# Shaping an antibody against a HIT domain-containing protein

A surface that mixes acidic, basic and hydrophobic side chains poses an awkward chemical problem: a binder must cover the greasy patches without burying the neighbouring charges unpaired. The target here, a HIT domain-containing protein from Gammaproteobacteria, offered such a surface to an antibody Fv. Every structure and binding outcome below was computed, and nothing was measured.

Target sequence: MMNFEIGRSNDFVVEHCYSCAIPGYLIVSPLAAVKSLDALPKRSAESLGPLLTNVTSLVRQIVRPERIYCAQFGEEQSQLHFHIFPRGAALTEEYLKAFPQHASQIRGPIVLDWARDRYRSLPEEVYERVTGILTQLHEAWERQQA

Starting design: VH: QVQLQESGPGLVKPSETLSLTCTVSGFSVRTYHVHWVRQAPGKGLEWLGVIGYDESPYYNTPFTSRLTISVDTSKNQFSLKLSSVTAADTAVYYCARKEDLVLDHWGQGTLVTVSS VL: EIVLTQSPDFQSVTPKEKVTITCRASQSVDSVLHWYQQKPDQSPKLLIKHASTLESGIPSRFSGSGSGTDFTLTINSLEAEDAATYYCQQSFMSLSTFGQGTKLEIK

Computed backbone of the complex, before any changes:
């Protein structure tokens, strides 16, 4: 059974994205059924900042991207979740082939939207490609809990 | 060779459900978004919706109560159902593939007429 | 919802003339704005992607410009085969809308 989970806190789960073959692309979701940021229970809201800081630090240490994007979209029909997206050098080169006019100013929202389409893969293909980074991120998470 | 082909009945009675399929080849239905667009005779293009990579649909607002878009990965097919149709739903229906944030390949379209 | 408004709705044009079609977005779409050509009884054909990038196989007389909210499609030295309806489309953030279309006819 494929397991994309990096770790969890009392109120949130941190998982690797299962639909995009971008190593280190993490999704942070509340354990409770919450659809919007303003609907988070007070306890969850208070723990969110430290969690996002910690998850972002793990991605920086293990994945070493050029930039890390943190994004939340409030689209109807979606449960609340945060994207922790690593923009790496190789991905950036491919982005600039598709959007050469952005070479002087990279447009983060467009990069994120484009990359989710460009690197979309079957979950089993994603798992095979990211199993190494999954293991490293999980071990780093466990060390912080100890 | 990316190809998309719409199919379904050409005639649907008012108040019934319009049901179409888009059969694709040259790419995986699990890794590309396919959008549905229609065009009433003599009118412009109207975006209907898309099925996302998590199989969550996204619909144009006027259609949220009547439209269902789905994917069948075993058949390499996308499906569209539009319920409670009227003459205003008479149109050519297209499916189109999204790549690099643009609809780069379109099917030939299939005309659906809503008539008694 | 992002509304795209094209101008003009219709234009009768003479071969060899320069033709300009505009598309105005109700809010910024950055550069994620595309142009399609549609001839009678045909599917739309991609001309310009990402505001200004010419699709492979499209004649160089077609060009696009703009960013944010104001975009222009230009046909430099119109040819008879360019008689068609032209649509702009935005596709930023998974949702999409089309402009209402601009029909060009040859005089």

Binder residues are labelled heavy or light and numbered sequentially along each chain, not by an antibody scheme. Residues without a chain label belong to the target. Each mutant was made from the running best, initially the starting design, and compared with it.

## 1. Heavy L101W

Heavy Leu101, in CDR-H3, rested against the target's Phe99, Asp113 and Trp114. With L101W swapped in, the Fv ended up a far weaker predicted binder. It could not be placed reliably on the target, perhaps because the indole was too bulky for this spot. Leucine stayed.

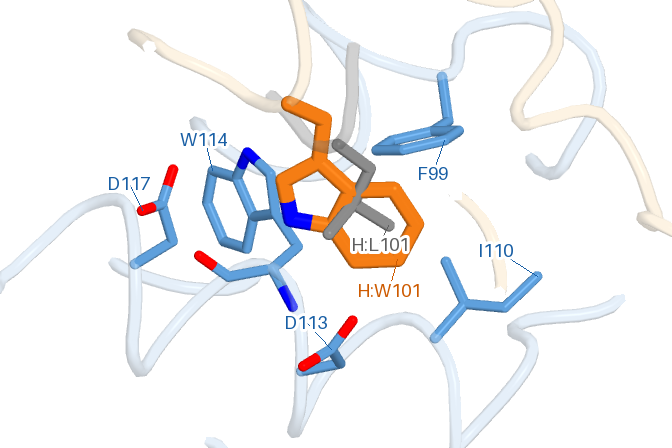
Heavy L101W near Phe99, Asp113 and Trp114, with the old side chain gray, the new one orange and target residues blue. In every panel, a dashed line is a polar contact in that particular model; the discussion ignores those that don't recur across predictions.

## 2. Heavy E99Y

Heavy Glu99, in CDR-H3, had no lasting contact with the target. Our model estimated that E99Y boosted binding, and it was carried forward. The tyrosine lay against Arg118 and hydrogen-bonded to it, a pairing that probably helped, since aromatic rings suit the flat guanidinium group. Heavy Asp100 also gained a salt bridge to Arg118, while the light chain gained bonds around Ala98 and Gln101 and lost some contacts elsewhere.

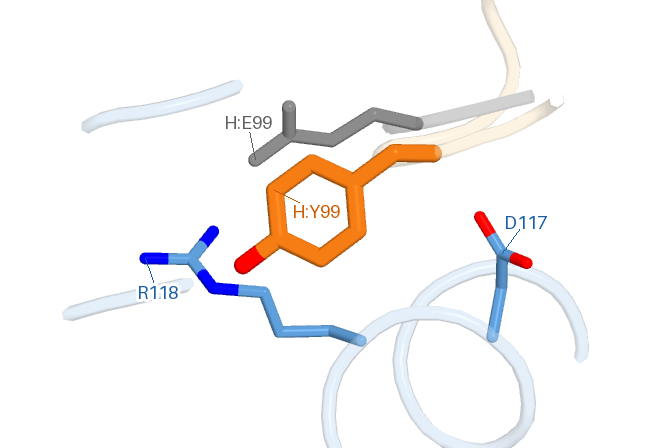
Heavy E99Y beside Asp117 and Arg118.

## 3. Heavy L101Q

Heavy Leu101 now touched Asp113, Trp114 and Asp117, with a backbone hydrogen bond to the last. The L101Q mutant was predicted to lose much of its affinity and was dropped. No dependable binding mode emerged. Glutamine is near leucine in size but polar, which suggested that this position needed hydrophobic character.

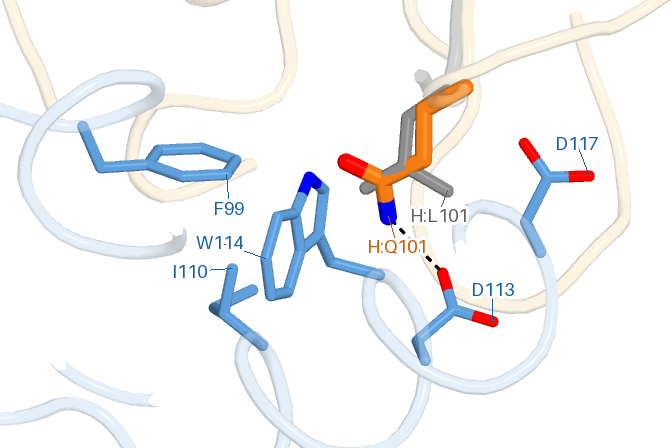
Heavy L101Q among Asp113, Trp114 and Asp117.

## 4. Heavy T31V/K98R

Heavy Thr31, in CDR-H1, lay along Arg120, Ser121 and Leu122, while heavy Lys98, in CDR-H3, touched Asp117. Computed affinity after T31V/K98R stood above that of the running best, and both were kept. Valine preserved the packing and added a backbone hydrogen bond to Arg120. Arginine formed salt bridges with Asp113 and Asp117. Either the greasier surface beside Leu122 or the better charge pairing could have been responsible.

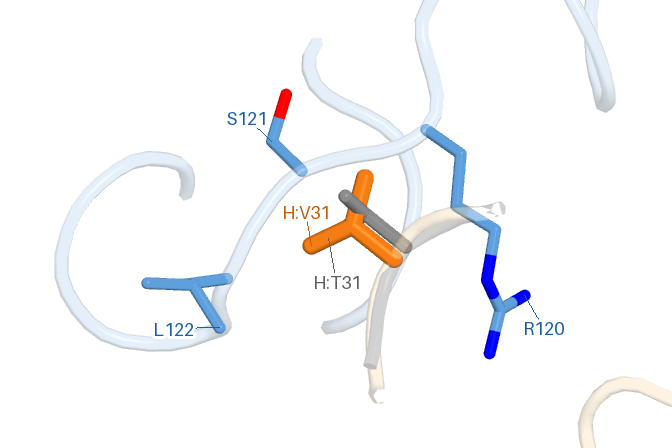
Heavy T31V alongside Arg120, Ser121 and Leu122.

## 5. Heavy S28G/R98K

Heavy Ser28, in CDR-H1, grazed Leu122, and heavy Arg98 paired with Asp113 and Asp117. Swapping in S28G/R98K left a weaker predicted binder, which was discarded. Glycine made no steady contact, and lysine touched Asp117 without forming salt bridges. Their loss was a plausible cause, although glycine may also have loosened its loop.

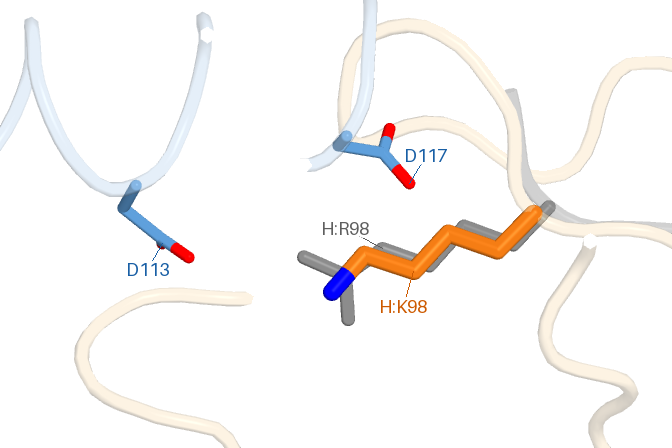
Heavy R98K facing Asp113 and Asp117.

## 6. Heavy R30G/light T53R

Heavy Arg30, in CDR-H1, leaned on Leu122, and light Thr53, in CDR-L2, hydrogen-bonded to the Ala98 backbone. Our model estimated that heavy R30G/light T53R greatly diminished binding, so neither was kept. The complex had no trustworthy arrangement. Removing one arginine may have cost packing, and adding another near Lys97 may have caused repulsion, but the effects could not be separated.

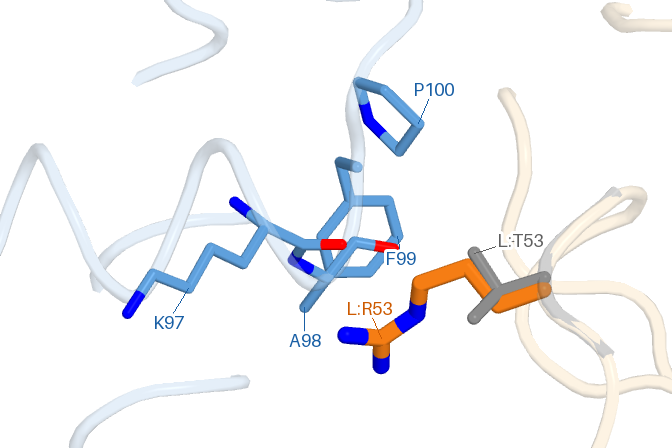
Light T53R, laid onto the earlier design's pose, near Lys97, Ala98 and Phe99.

## 7. Heavy D100E/light S52T

Heavy Asp100, in CDR-H3, hydrogen-bonded to Trp114, made a backbone hydrogen bond to Asp117 and paired with Arg118. Light Ser52, in CDR-L2, brushed Gln101. The heavy D100E/light S52T mutant was predicted to gain affinity and became the running best. Glutamate retained the polar contacts and added packing against Trp114 and Arg118, although heavy Leu101 stopped packing against Asp117. Threonine only skimmed Pro100 and Gln101. The longer acid offered a plausible explanation, but it was not tested alone.

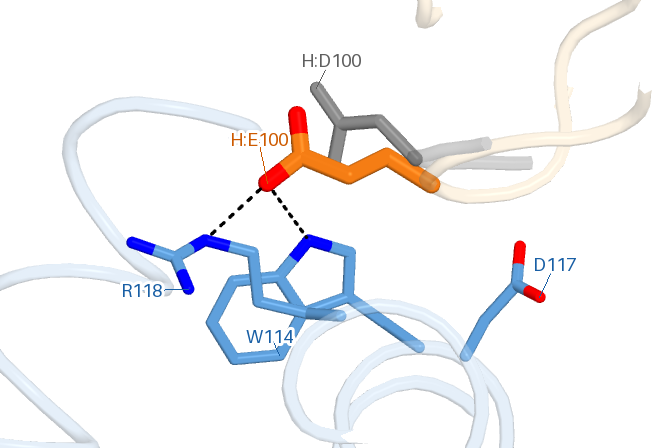
Heavy D100E with Trp114, Asp117 and Arg118.

## 8. Heavy L101W

In this background, heavy Leu101 sat against Asp113 and Trp114 and kept its backbone bond to Asp117. Predicted affinity after L101W stood far below that of the running best, and leucine was retained. Tryptophan reached Phe99, Ile110, Asp113 and Trp114, but the backbone bond disappeared. Heavy Arg98 also lost its salt bridge to Asp113, and light Val32 lost Ile110. The large ring apparently made its contacts at its neighbours' expense.

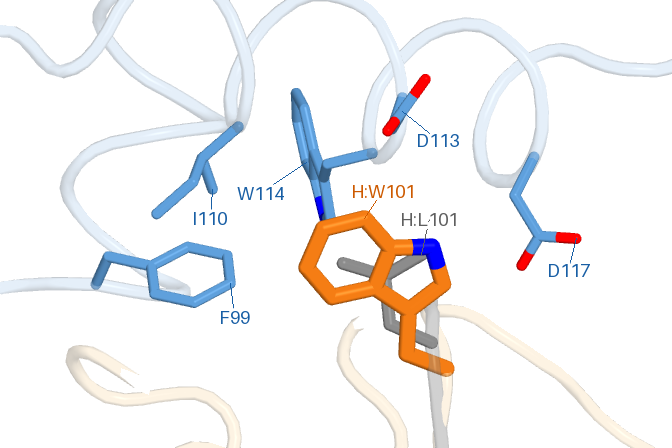
Heavy L101W among Phe99, Ile110, Asp113 and Trp114.

## 9. Heavy H33K/P57T

Neither heavy His33, in CDR-H1, nor heavy Pro57, in CDR-H2, consistently touched the target at this stage. With H33K/P57T swapped in, the Fv was expected to bind much like the running best, which stayed in place. The new side chains made no steady contacts either, so presumably little was gained or lost.

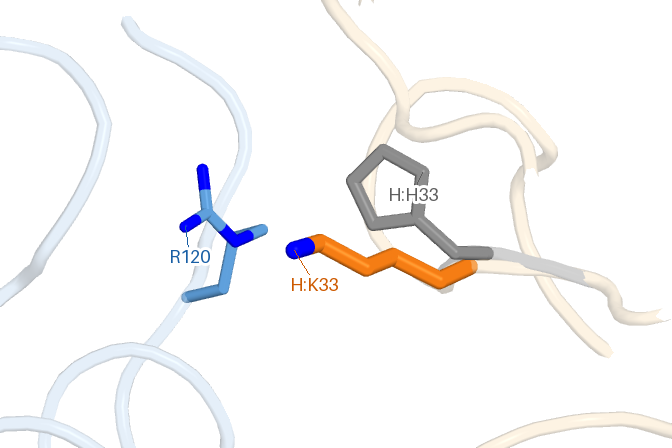
Heavy H33K near Arg120.

## 10. Light D30V

Light Asp30, in CDR-L1, hydrogen-bonded to His102, formed a salt bridge with Arg107 and touched Ile110. Our model estimated that D30V diminished binding, and aspartate stayed. Valine rested against Arg107 and Ile110 but could make neither polar interaction, and some heavy-chain contacts shifted too. Packing alone seemed a poor replacement for a carboxylate facing a positive charge.

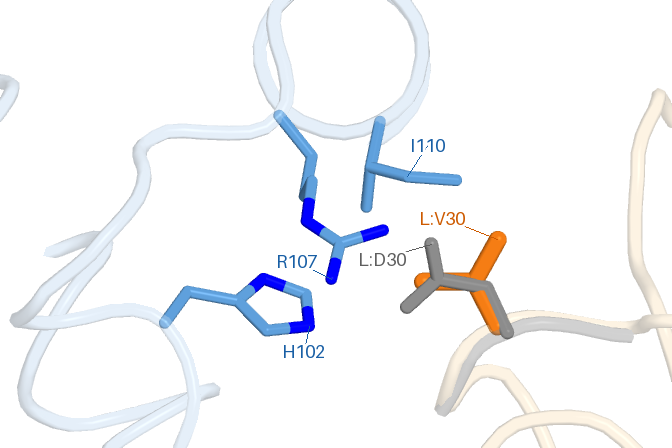
Light D30V beside His102, Arg107 and Ile110.

## 11. Light D30R

Light Asp30, still engaging His102, Arg107 and Ile110, was next exchanged for arginine. The D30R mutant was predicted to lose affinity sharply and was set aside. No convincing bound structure was found. Repulsion from Arg107 would explain why reversing the charge cost more than removing it.

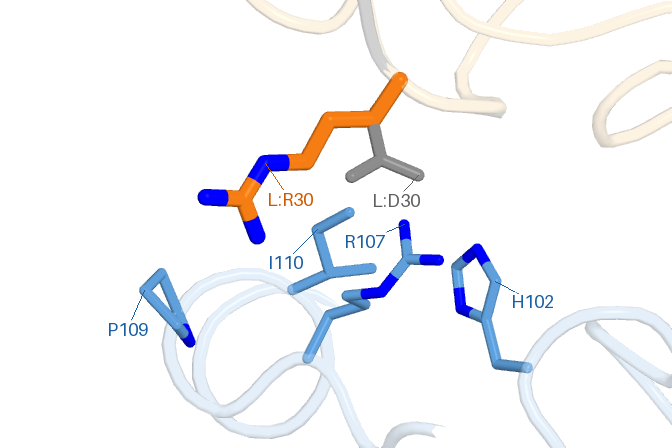
Light D30R, laid onto the earlier design's pose, near His102, Arg107 and Ile110.

## 12. Heavy S56D

Heavy Ser56, in CDR-H2, made only glancing contact with Gln77. Modelled affinity after S56D stood above that of the running best, and the substitution was adopted. Aspartate likewise just brushed Gln77, so its own contacts did not explain the gain. The benefit may have been indirect: heavy His33 now packed against and hydrogen-bonded to Arg120, and heavy Tyr53 traded packing there for a backbone hydrogen bond. Heavy Arg98 meanwhile lost its salt bridge to Asp113.

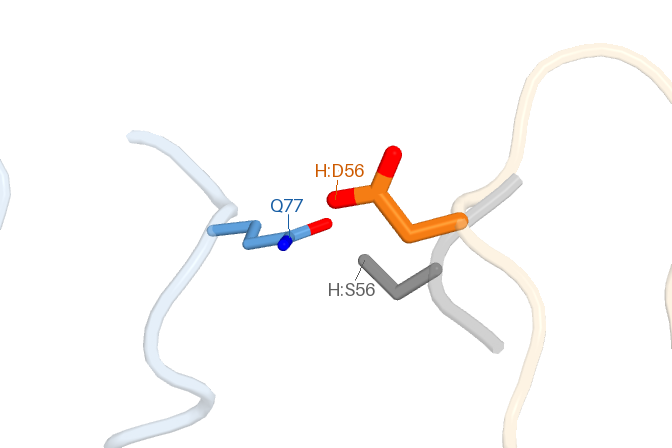
Heavy S56D next to Gln77.

## 13. Heavy D56R

Heavy Asp56 sat at the rim, scarcely touching Gln77. Swapping in D56R gave a weaker predicted binder, so aspartate remained. Arginine merely grazed Glu75, Gln77 and Ser78, while Arg120 lost its contacts with heavy His33 and its salt bridge with heavy Glu55. Together with S56D, this suggested that an acidic CDR-H2 helped to hold Arg120.

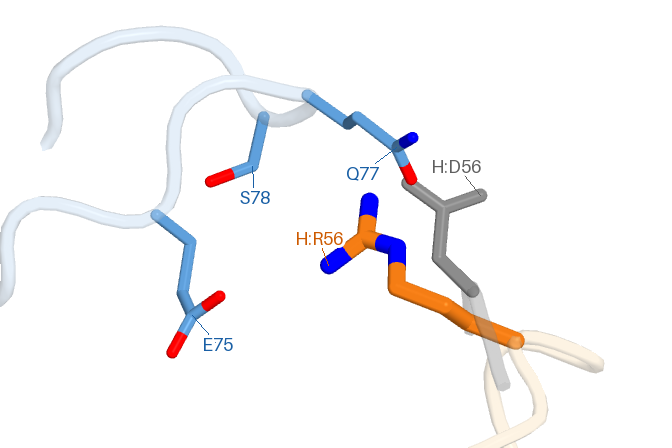
Heavy D56R near Glu75, Gln77 and Ser78.

## 14. Heavy V31S/E100D

Heavy Val31 covered Arg120 through Leu122, and heavy Glu100 engaged Trp114, Asp117 and Arg118. Our model estimated that V31S/E100D diminished binding, and the pair was dropped. Serine hardly reached the stretch that valine had covered. Aspartate kept the hydrogen bonds but lost the packing and salt bridge. Arg120 gained a salt bridge with heavy Asp54 while losing hydrogen bonds to heavy His33 and heavy Tyr53. Either smaller side chain could have contributed.

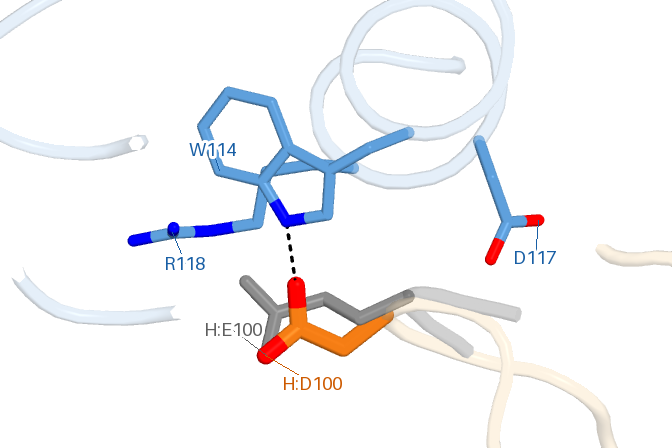
Heavy E100D with Trp114, Asp117 and Arg118.

## 15. Heavy E100F

Heavy Glu100 combined packing with polar bonds to Trp114 and Arg118. The E100F mutant was expected to lose a great deal of affinity and was not kept. Its position on the target was left uncertain. Phenylalanine probably fitted poorly because it added bulk and could replace neither the side-chain hydrogen bond nor the charge.

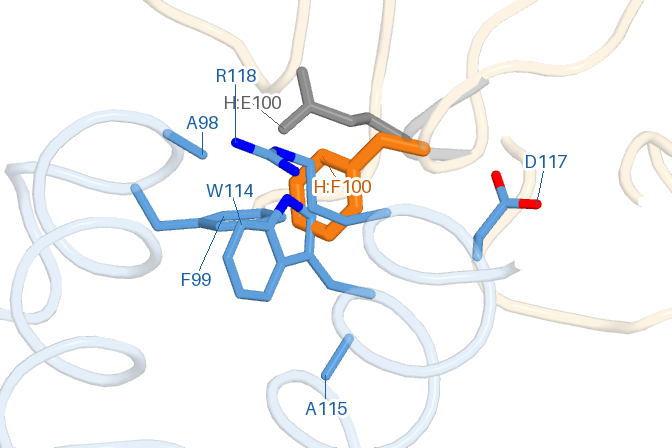
Heavy E100F, laid onto the earlier design's pose, near Phe99, Trp114 and Arg118.

## 16. Heavy R98H

Heavy Arg98 lay against Asp117 and formed a salt bridge with it. Computed affinity after R98H stood below that of the running best, so arginine stayed. Histidine, shorter and mostly neutral, only brushed Asp117. Hydrogen bonds from heavy Tyr53 and heavy Tyr99 also vanished, and new contacts from heavy Asp56 to Glu75 and Gln77 evidently did not compensate. This single substitution suggested that reach and positive charge mattered here.

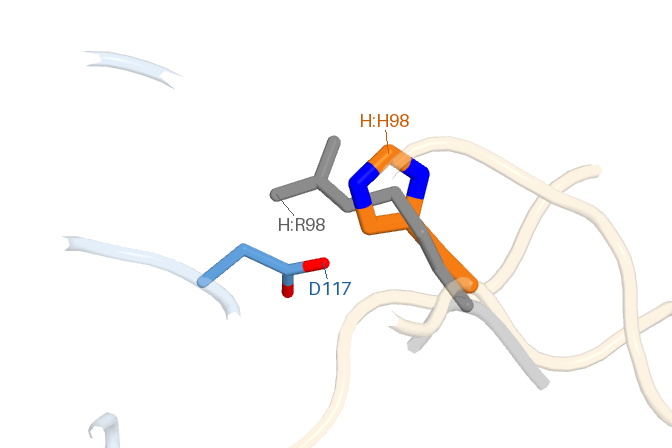
Heavy R98H facing Asp117.

## 17. Heavy R30F/V31Y

Heavy Arg30 touched Leu122 and paired with Glu124, while heavy Val31 lay along Arg120 through Leu122. With R30F/V31Y swapped in, the Fv ended up a weaker predicted binder, and neither substitution was kept. Phenylalanine rested on Leu122 and Pro123, tyrosine hydrogen-bonded to Glu125, and CDR-H2 gained packing around Tyr18. However, the Glu124 salt bridge and several bonds to Arg120 were lost, which probably outweighed the new contacts.

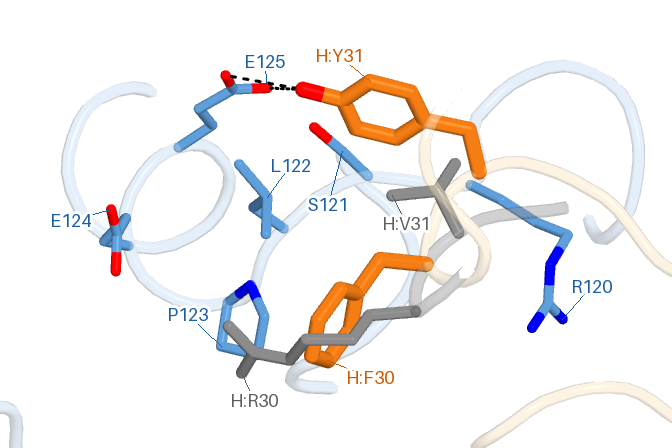
Heavy R30F/V31Y along the target stretch from Arg120 to Glu125.

## What the predictions favor

The overall best was mutant 12, carrying heavy T31V/S56D/K98R/E99Y/D100E and light S52T. It was predicted to bind far better than the starting design, with a confidently modelled interface.

Final sequence: VH: QVQLQESGPGLVKPSETLSLTCTVSGFSVRVYHVHWVRQAPGKGLEWLGVIGYDEDPYYNTPFTSRLTISVDTSKNQFSLKLSSVTAADTAVYYCARRYELVLDHWGQGTLVTVSS VL: EIVLTQSPDFQSVTPKEKVTITCRASQSVDSVLHWYQQKPDQSPKLLIKHATTLESGIPSRFSGSGSGTDFTLTINSLEAEDAATYYCQQSFMSLSTFGQGTKLEIK

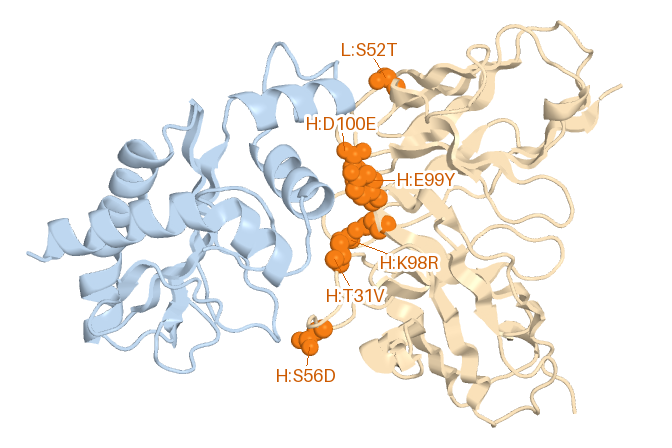
The whole final complex, with the target pale blue, the binder pale orange and side chains that differ from the start as orange spheres.

The predictions favored a CDR-H3 closely matched to the target helix around Trp114. That meant arginine at heavy 98 for Asp117, tyrosine at heavy 99 for Arg118, an acid at heavy 100 (probably best as glutamate) for Trp114 and Arg118, and a medium-sized hydrophobe, leucine, at heavy 101.

Around that core, they favored an acid at light 30 facing His102 and Arg107, and an acid at heavy 56, which seemed to support the contacts with Arg120 indirectly. Arginine at heavy 30 and compact valine at heavy 31 suited the stretch from Arg120 to Glu124, although both positions were varied only in pairs.

The changes to avoid were a bulky or polar side chain at heavy 101, an aromatic ring at heavy 100, a shorter side chain at heavy 98, and positive charge at light 30 or heavy 56. Extra packing did not raise predicted affinity when it came at the cost of a well-matched charge pair.